# A minibinder for a bacterial NIPSNAP domain-containing protein

The target, a NIPSNAP domain-containing protein: MIPRRRHMIVVRDVFQIEPEKMKQAKDEIKQHRQLTAPLGYRLARVMTDLSGDFYTLVFESEFASLADYEKALKNILADKGWQASYGRLRKMIRSGRREIYTVVD

The starting minibinder, 85 residues long: SLDEELQRNADLFLRAVAAGAREVVIQLQGETVRVKIRYEPDGTIILTFPAGQVARLKNDPETTPEELKIFFIINQFNYLIFQIN

Predicted structure:
Amino acid sequence: MIPRRRHMIVVRDVFQIEPEKMKQAKDEIKQHRQLTAPLGYRLARVMTDLSGDFYTLVFESEFASLADYEKALKNILADKGWQASYGRLRKMIRSGRREIYTVVD
Amino acid sequence: SLDEELQRNADLFLRAVAAGAREVVIQLQGETVRVKIRYEPDGTIILTFPAGQVARLKNDPETTPEELKIFFIINQFNYLIFQIN
């Protein structure tokens, strides 16, 4: 690869949560963040809708490189604690999408 | 190993794109996964994984084969994450 420049990336997971489960989803977030942080998948921000589509939950993560993101994904997929927490969250999610951005300096 | 599997599948994807194929069939964690491929005029590649998971990948003149492989590897991880449960 000719360029040697590292590109910081931002990953957003945008979930639509079942309306009746929004409180439950928010309660799980504290534990979920604690589980992901040591695995290299730190949630810089967790946000909910102020306006826009109702019952939206957004996870925003930052990685120094795409390679660090790939490593973090491998780590979380191998971790039983994370799997259990995400399994609970997954049951509250109606739909979701992932957006990945390169940060422009 | 999972890493070897993801890399092998990404190589299959690159060959499929080079051939203009509308599908790539991969083996992922013991499952045969059929990924449909559509090509838009602006260079966007649209992947559809089983159960309707959709990903959009930029493929313009500046996109390298390595970037295409990484995008496909990431979308395999996304597929696996949605399979947890």

The site is mostly helical. The target offers hydrophobic side chains (L66, Y69, L73, I76, L77, W82, Y86) among charged ones (E70, K74, R90), while a strand supplies R98. The starting binder meets it mainly through I70, I74, F77, N78 and I81 on helix 2, with D3 reaching in from helix 1.

All structures and outcomes here are computed predictions, unverified by measurement. Each step changes the running best, initially the starting binder, and is compared with it.

## Helix 1 and the face of helix 2

Q: Would D3M hurt how this binder sticks to the target?

A: No, it is predicted to have no real effect, and D3 stays. The aspartate forms a salt bridge with target K74. The methionine variant cannot be placed reliably, so contacts do not explain the tie.

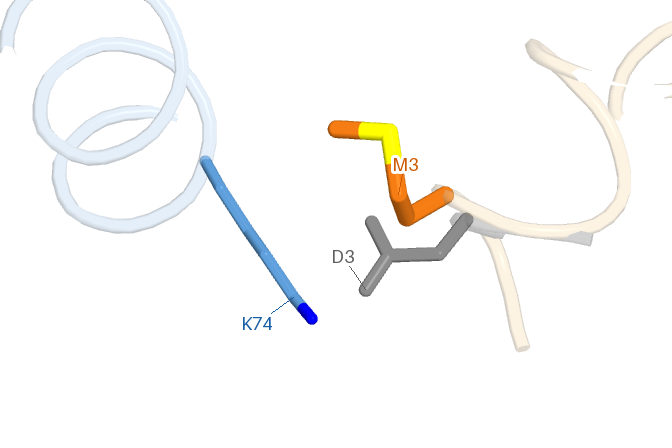
D3M overlaid on the earlier pose, with the old side chain gray, the new one orange and target K74 blue. These views use one predicted model apiece and draw its polar contacts as dashes; the discussion ignores those that don't recur across predictions.

Q: Weaker or stronger: the binder with I74F?

A: Weaker, by prediction. Binder I74 rests against target L66 and Y69. The variant's pose is uncertain, but a rigid ring may be too bulky here.

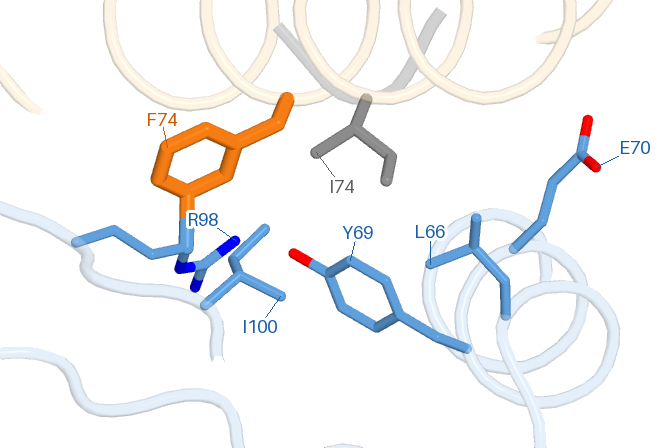
I74F among target L66, Y69, E70, R98 and I100.

Q: Would I70R/F82G be preferred over the running best for engaging the target?

A: Yes, it is predicted to bind far better and becomes the running best. Binder R70 keeps isoleucine's contact with target L66, adds A67 and forms a salt bridge with E70. Further along helix 2, F82 only grazes target Y86 and R90, whereas G82 hydrogen-bonds to R90 through its backbone. Binder N78 and I81 also gain packing on target L73. Either change, or both, could account for the gain.

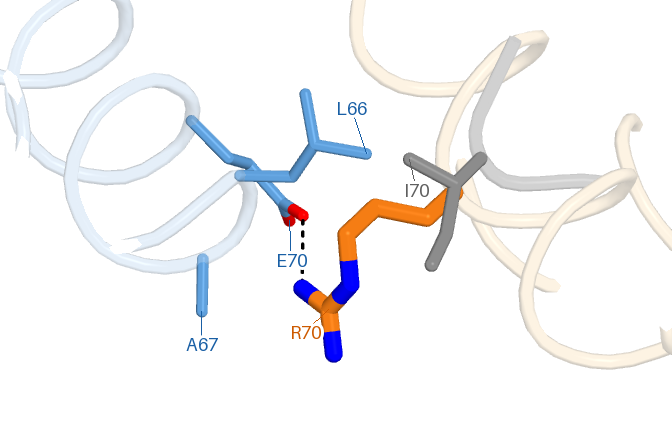
I70R beside target L66, A67 and E70.

Q: What is the predicted outcome of L80Y for complex formation?

A: It is strongly disfavoured. Binder L80, on helix 2, lies against target L77. No dependable pose emerges with tyrosine, which may be too large or polar for this spot.

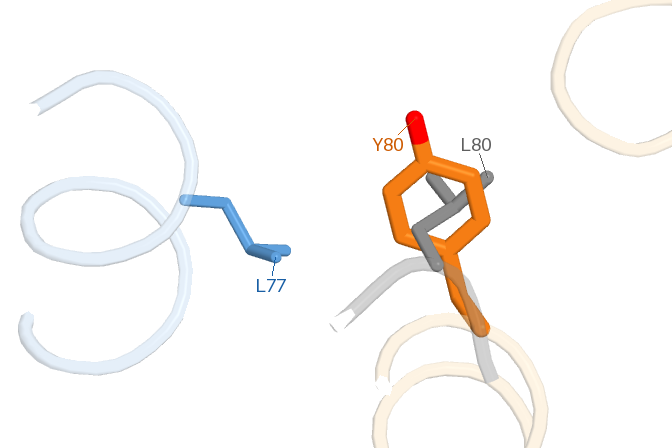
L80Y next to target L77.

Q: Up, down, or flat: binding after N78D?

A: Down, in the prediction. Binder N78 hydrogen-bonds to target Y69 and packs against L73 and R98. Aspartate trades all this for a salt bridge with R98, which apparently does not repay the loss.

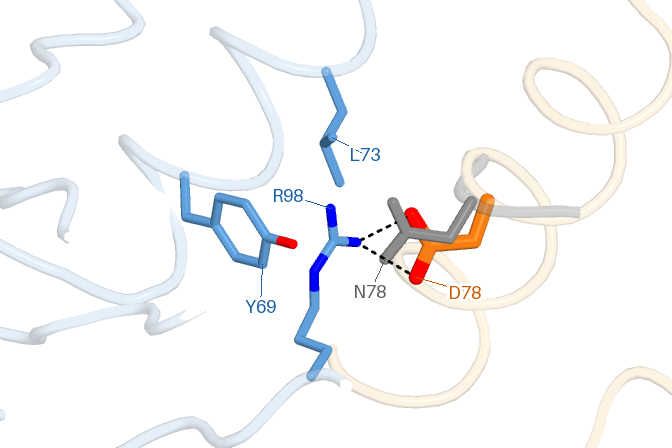
N78D with target Y69, L73 and R98.

Q: Would F71L hurt the binder's hold on the target?

A: No, it is expected to help, and L71 joins the running best. Both side chains reach from helix 2 to target L66, so the contacts leave the gain unexplained. The smaller leucine may simply fit more comfortably.

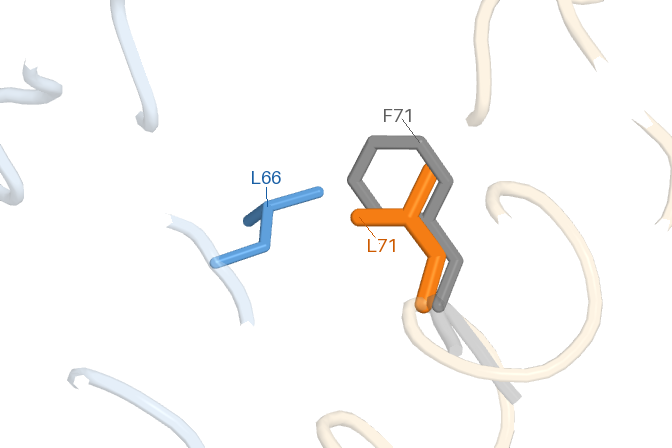
F71L beside target L66.

## Polar contacts along the interface

Q: Weaker or stronger: the binder with N78P?

A: Much weaker, as modelled. Binder N78 now hydrogen-bonds to target Y69 and R98, while proline only brushes R98. Binder I84 gains contact with target L77, but binder F77, I81 and G82 lose their links to target E70, I76 and R90, respectively. Proline lacks a backbone NH and probably distorts the helix.

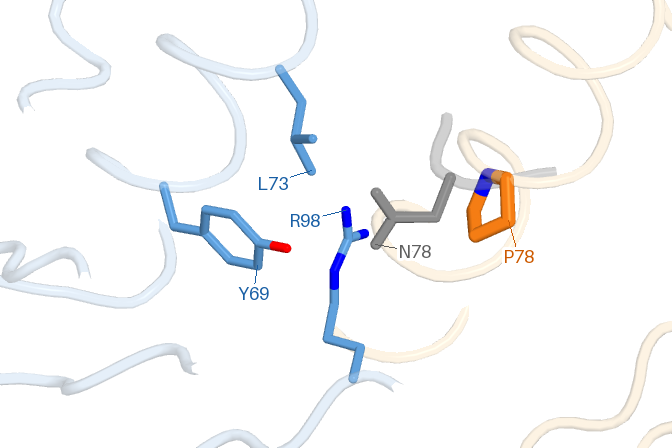
N78P near target Y69, L73 and R98.

Q: Would the R70F variant be preferred over the running best?

A: No, its predicted binding is far worse. Phenylalanine touches target L66 and E70 but gives up arginine's salt bridge and A67 contact. Binder L71 also loses target L66, and binder N78 loses target Y69 and L73, suggesting that the ring unsettles the helix's fit.

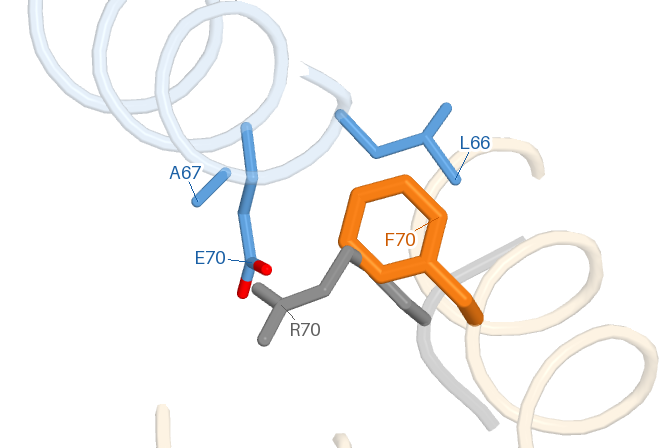
R70F with target L66, A67 and E70.

Q: What does I73Y/N78F do to complex formation?

A: It is predicted to be strongly disfavoured. On helix 2, Y73 keeps isoleucine's packing on target E70 and adds a hydrogen bond to K74. Binder F78 lies against target Y69, L73, R98 and I100 but cannot make asparagine's hydrogen bonds. Packing also shifts around binder D3, R70, L71 and F77. The lost bonds are a plausible cause, though neither change is tested alone.

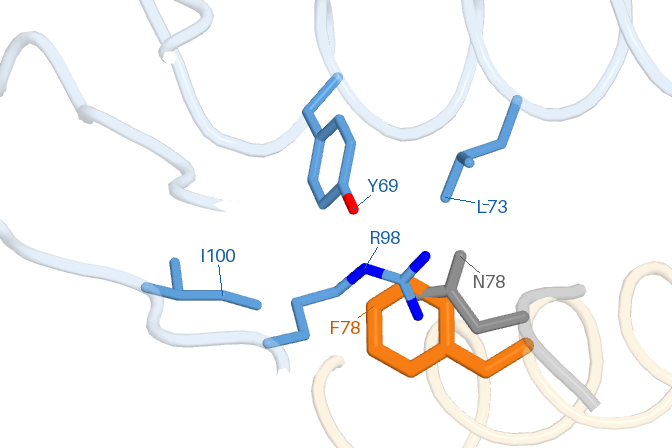
N78F among target Y69, L73, R98 and I100.

Q: Up, down, or flat: binding after R70Q?

A: Predicted binding goes down. Glutamine still reaches target L66 but loses A67 and the salt bridge to E70. A neutral polar group seems a poor substitute for arginine's charge and reach.

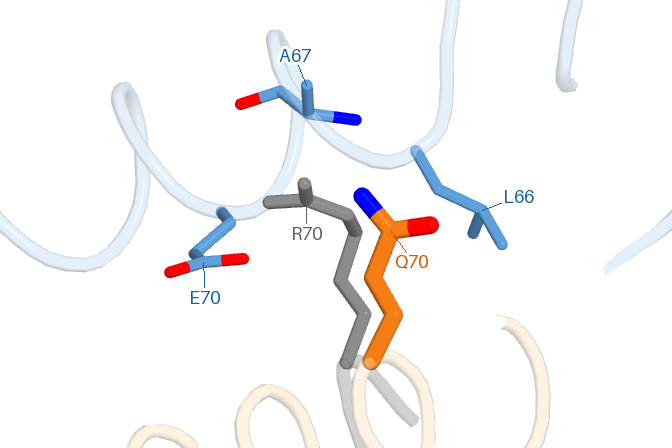
R70Q beside target L66, A67 and E70.

Q: Would D3W/E62Q hurt how the binder sticks?

A: Yes, it is predicted to hurt badly. The pair removes the binder aspartate that bridges to target K74 and alters binder E62, a loop residue with no lasting target contact. Without a trustworthy pose, the cause remains open.

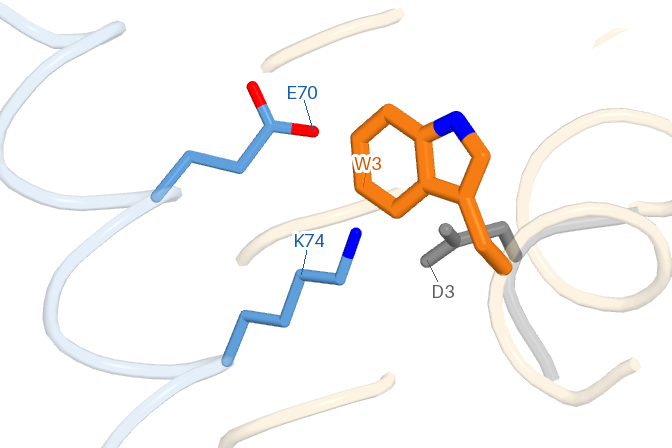
D3W near target E70 and K74.

Q: Weaker or stronger: the binder with R70L/N78T?

A: It is expected to be weaker. Binder L70 preserves packing on target L66 and A67 without the salt bridge. Binder T78 hydrogen-bonds to target R98 but no longer engages Y69 or L73. Either loss could matter.

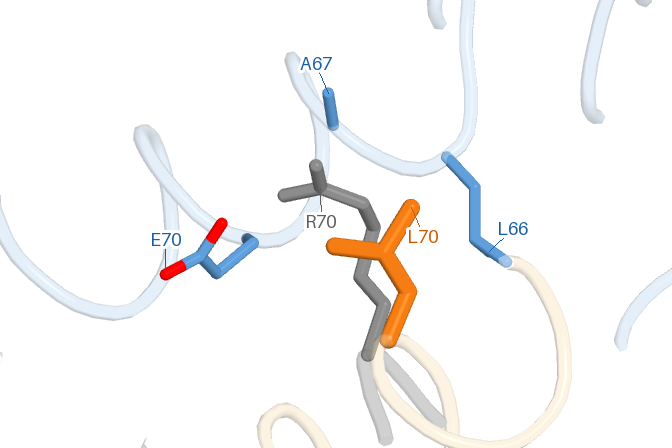
R70L with target L66, A67 and E70.

Q: Would R70Y be preferred for engaging the target?

A: No, the running best is predicted to bind far better. Tyrosine covers target L66 and A67 but offers E70 no opposite charge. As with R70F, binder N78 loses target Y69 and L73, so a ring here may disturb contacts further along the helix.

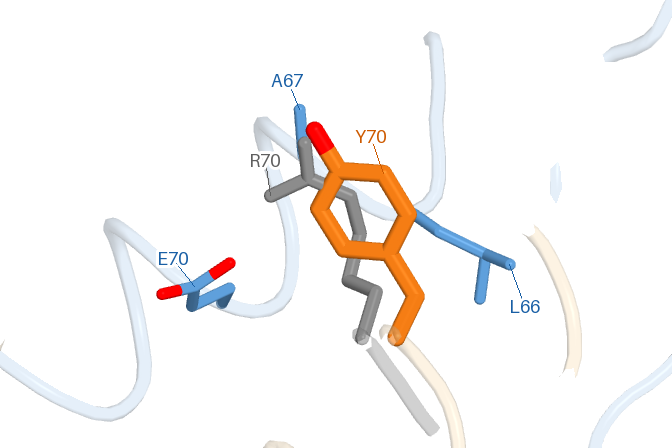
R70Y near target L66, A67 and E70.

Q: What is the predicted outcome of I73R for complex formation?

A: It is favoured, and R73 enters the running best. Binder I73 only packs against target E70, whereas arginine keeps that contact and adds a salt bridge. This glutamate appears to welcome more positive charge than binder R70 alone supplies.

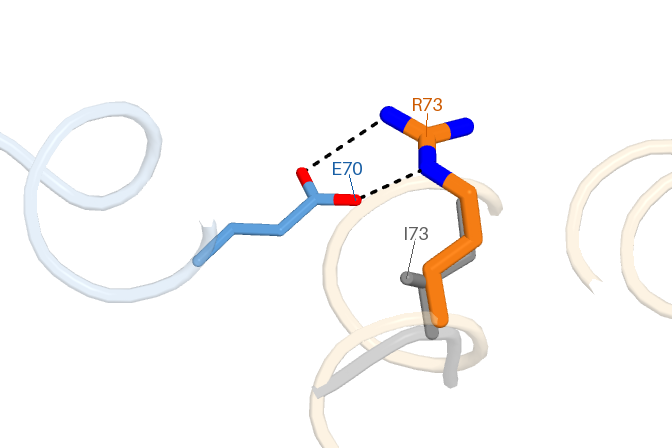
I73R next to target E70.

## The hydrophobic patch around target L77

Q: Up, down, or flat: binding after I81M?

A: Sharply down, as computed. Binder I81 nestles among target I76, L77, W82 and Y86, while methionine meets only L73 and W82. Binder N78 also loses target Y69 and L73. Branched isoleucine probably fills this patch better than a flexible, unbranched chain.

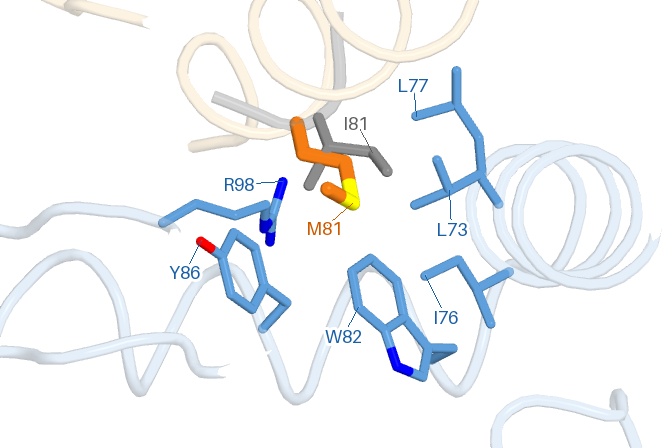
I81M among target L73, I76, L77, W82, Y86 and R98.

Q: Would F77L hurt the binder's grip?

A: No, it is predicted to help, and the change is carried forward. Binder F77 touches target E70, L73, K74 and L77, whereas leucine keeps just L73 and K74. The contacts do not explain the gain, though less bulk might let the helix settle more easily.

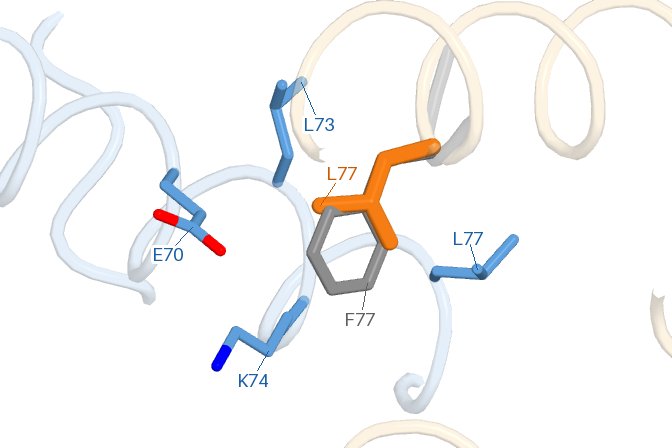
F77L with target E70, L73, K74 and L77.

Q: Weaker or stronger: the binder with L80F?

A: Weaker, by prediction, so L80 stays. Either side chain rests on target L77, and the binder's own L77 now touches that residue too, so the contacts show no obvious penalty. Taken with L80Y, the result suggests that rings fit poorly here.

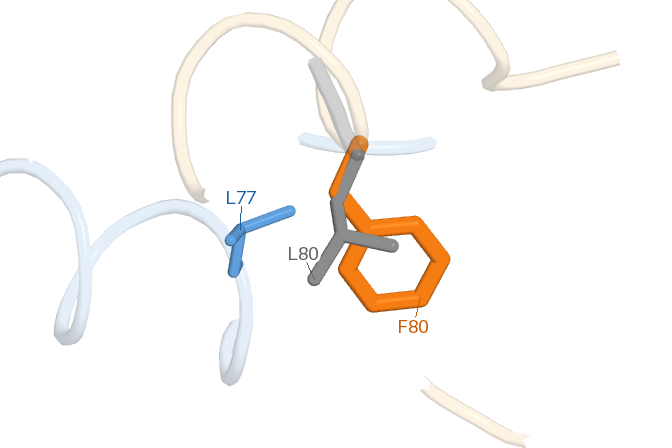
L80F beside target L77.

## The whole interface

The best design carries I70R/F71L/I73R/F77L/F82G. It is predicted to bind far better than the start, with a confidently modelled interface.

Its sequence: SLDEELQRNADLFLRAVAAGAREVVIQLQGETVRVKIRYEPDGTIILTFPAGQVARLKNDPETTPEELKRLFRINQLNYLIGQIN

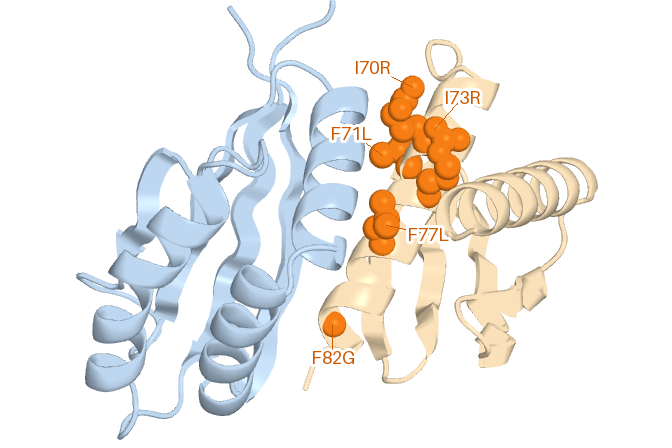
The final complex, with the target pale blue, the binder pale orange and side chains that differ from the start as orange spheres.

The predictions favour a helix with an aliphatic face. Binder L71 and I74 cover target L66, with I74 extending to Y69, E70 and L73. Binder L77 meets target L73 and K74, binder L80 meets target L77, and branched binder I81 fills the patch that includes target W82 and Y86.

Around that face, they favour arginines at binder positions 70 and 73 to pair with target E70, and asparagine at 78 to hydrogen-bond with target Y69 and R98. The backbones of binder G82 and I84 engage target R90, although glycine's own contribution is never isolated. Binder D3 pairs with target K74, but methionine there ranks about the same.

The predictions argue against aromatic rings at binder positions 70, 71, 74, 77 and 80, against losing the charge at 70, and against methionine at 81. Every variant that replaces binder N78 also ranks lower, including one that forms a salt bridge there. On this target, a side chain's shape and polar partners appear to matter more than how much surface it touches.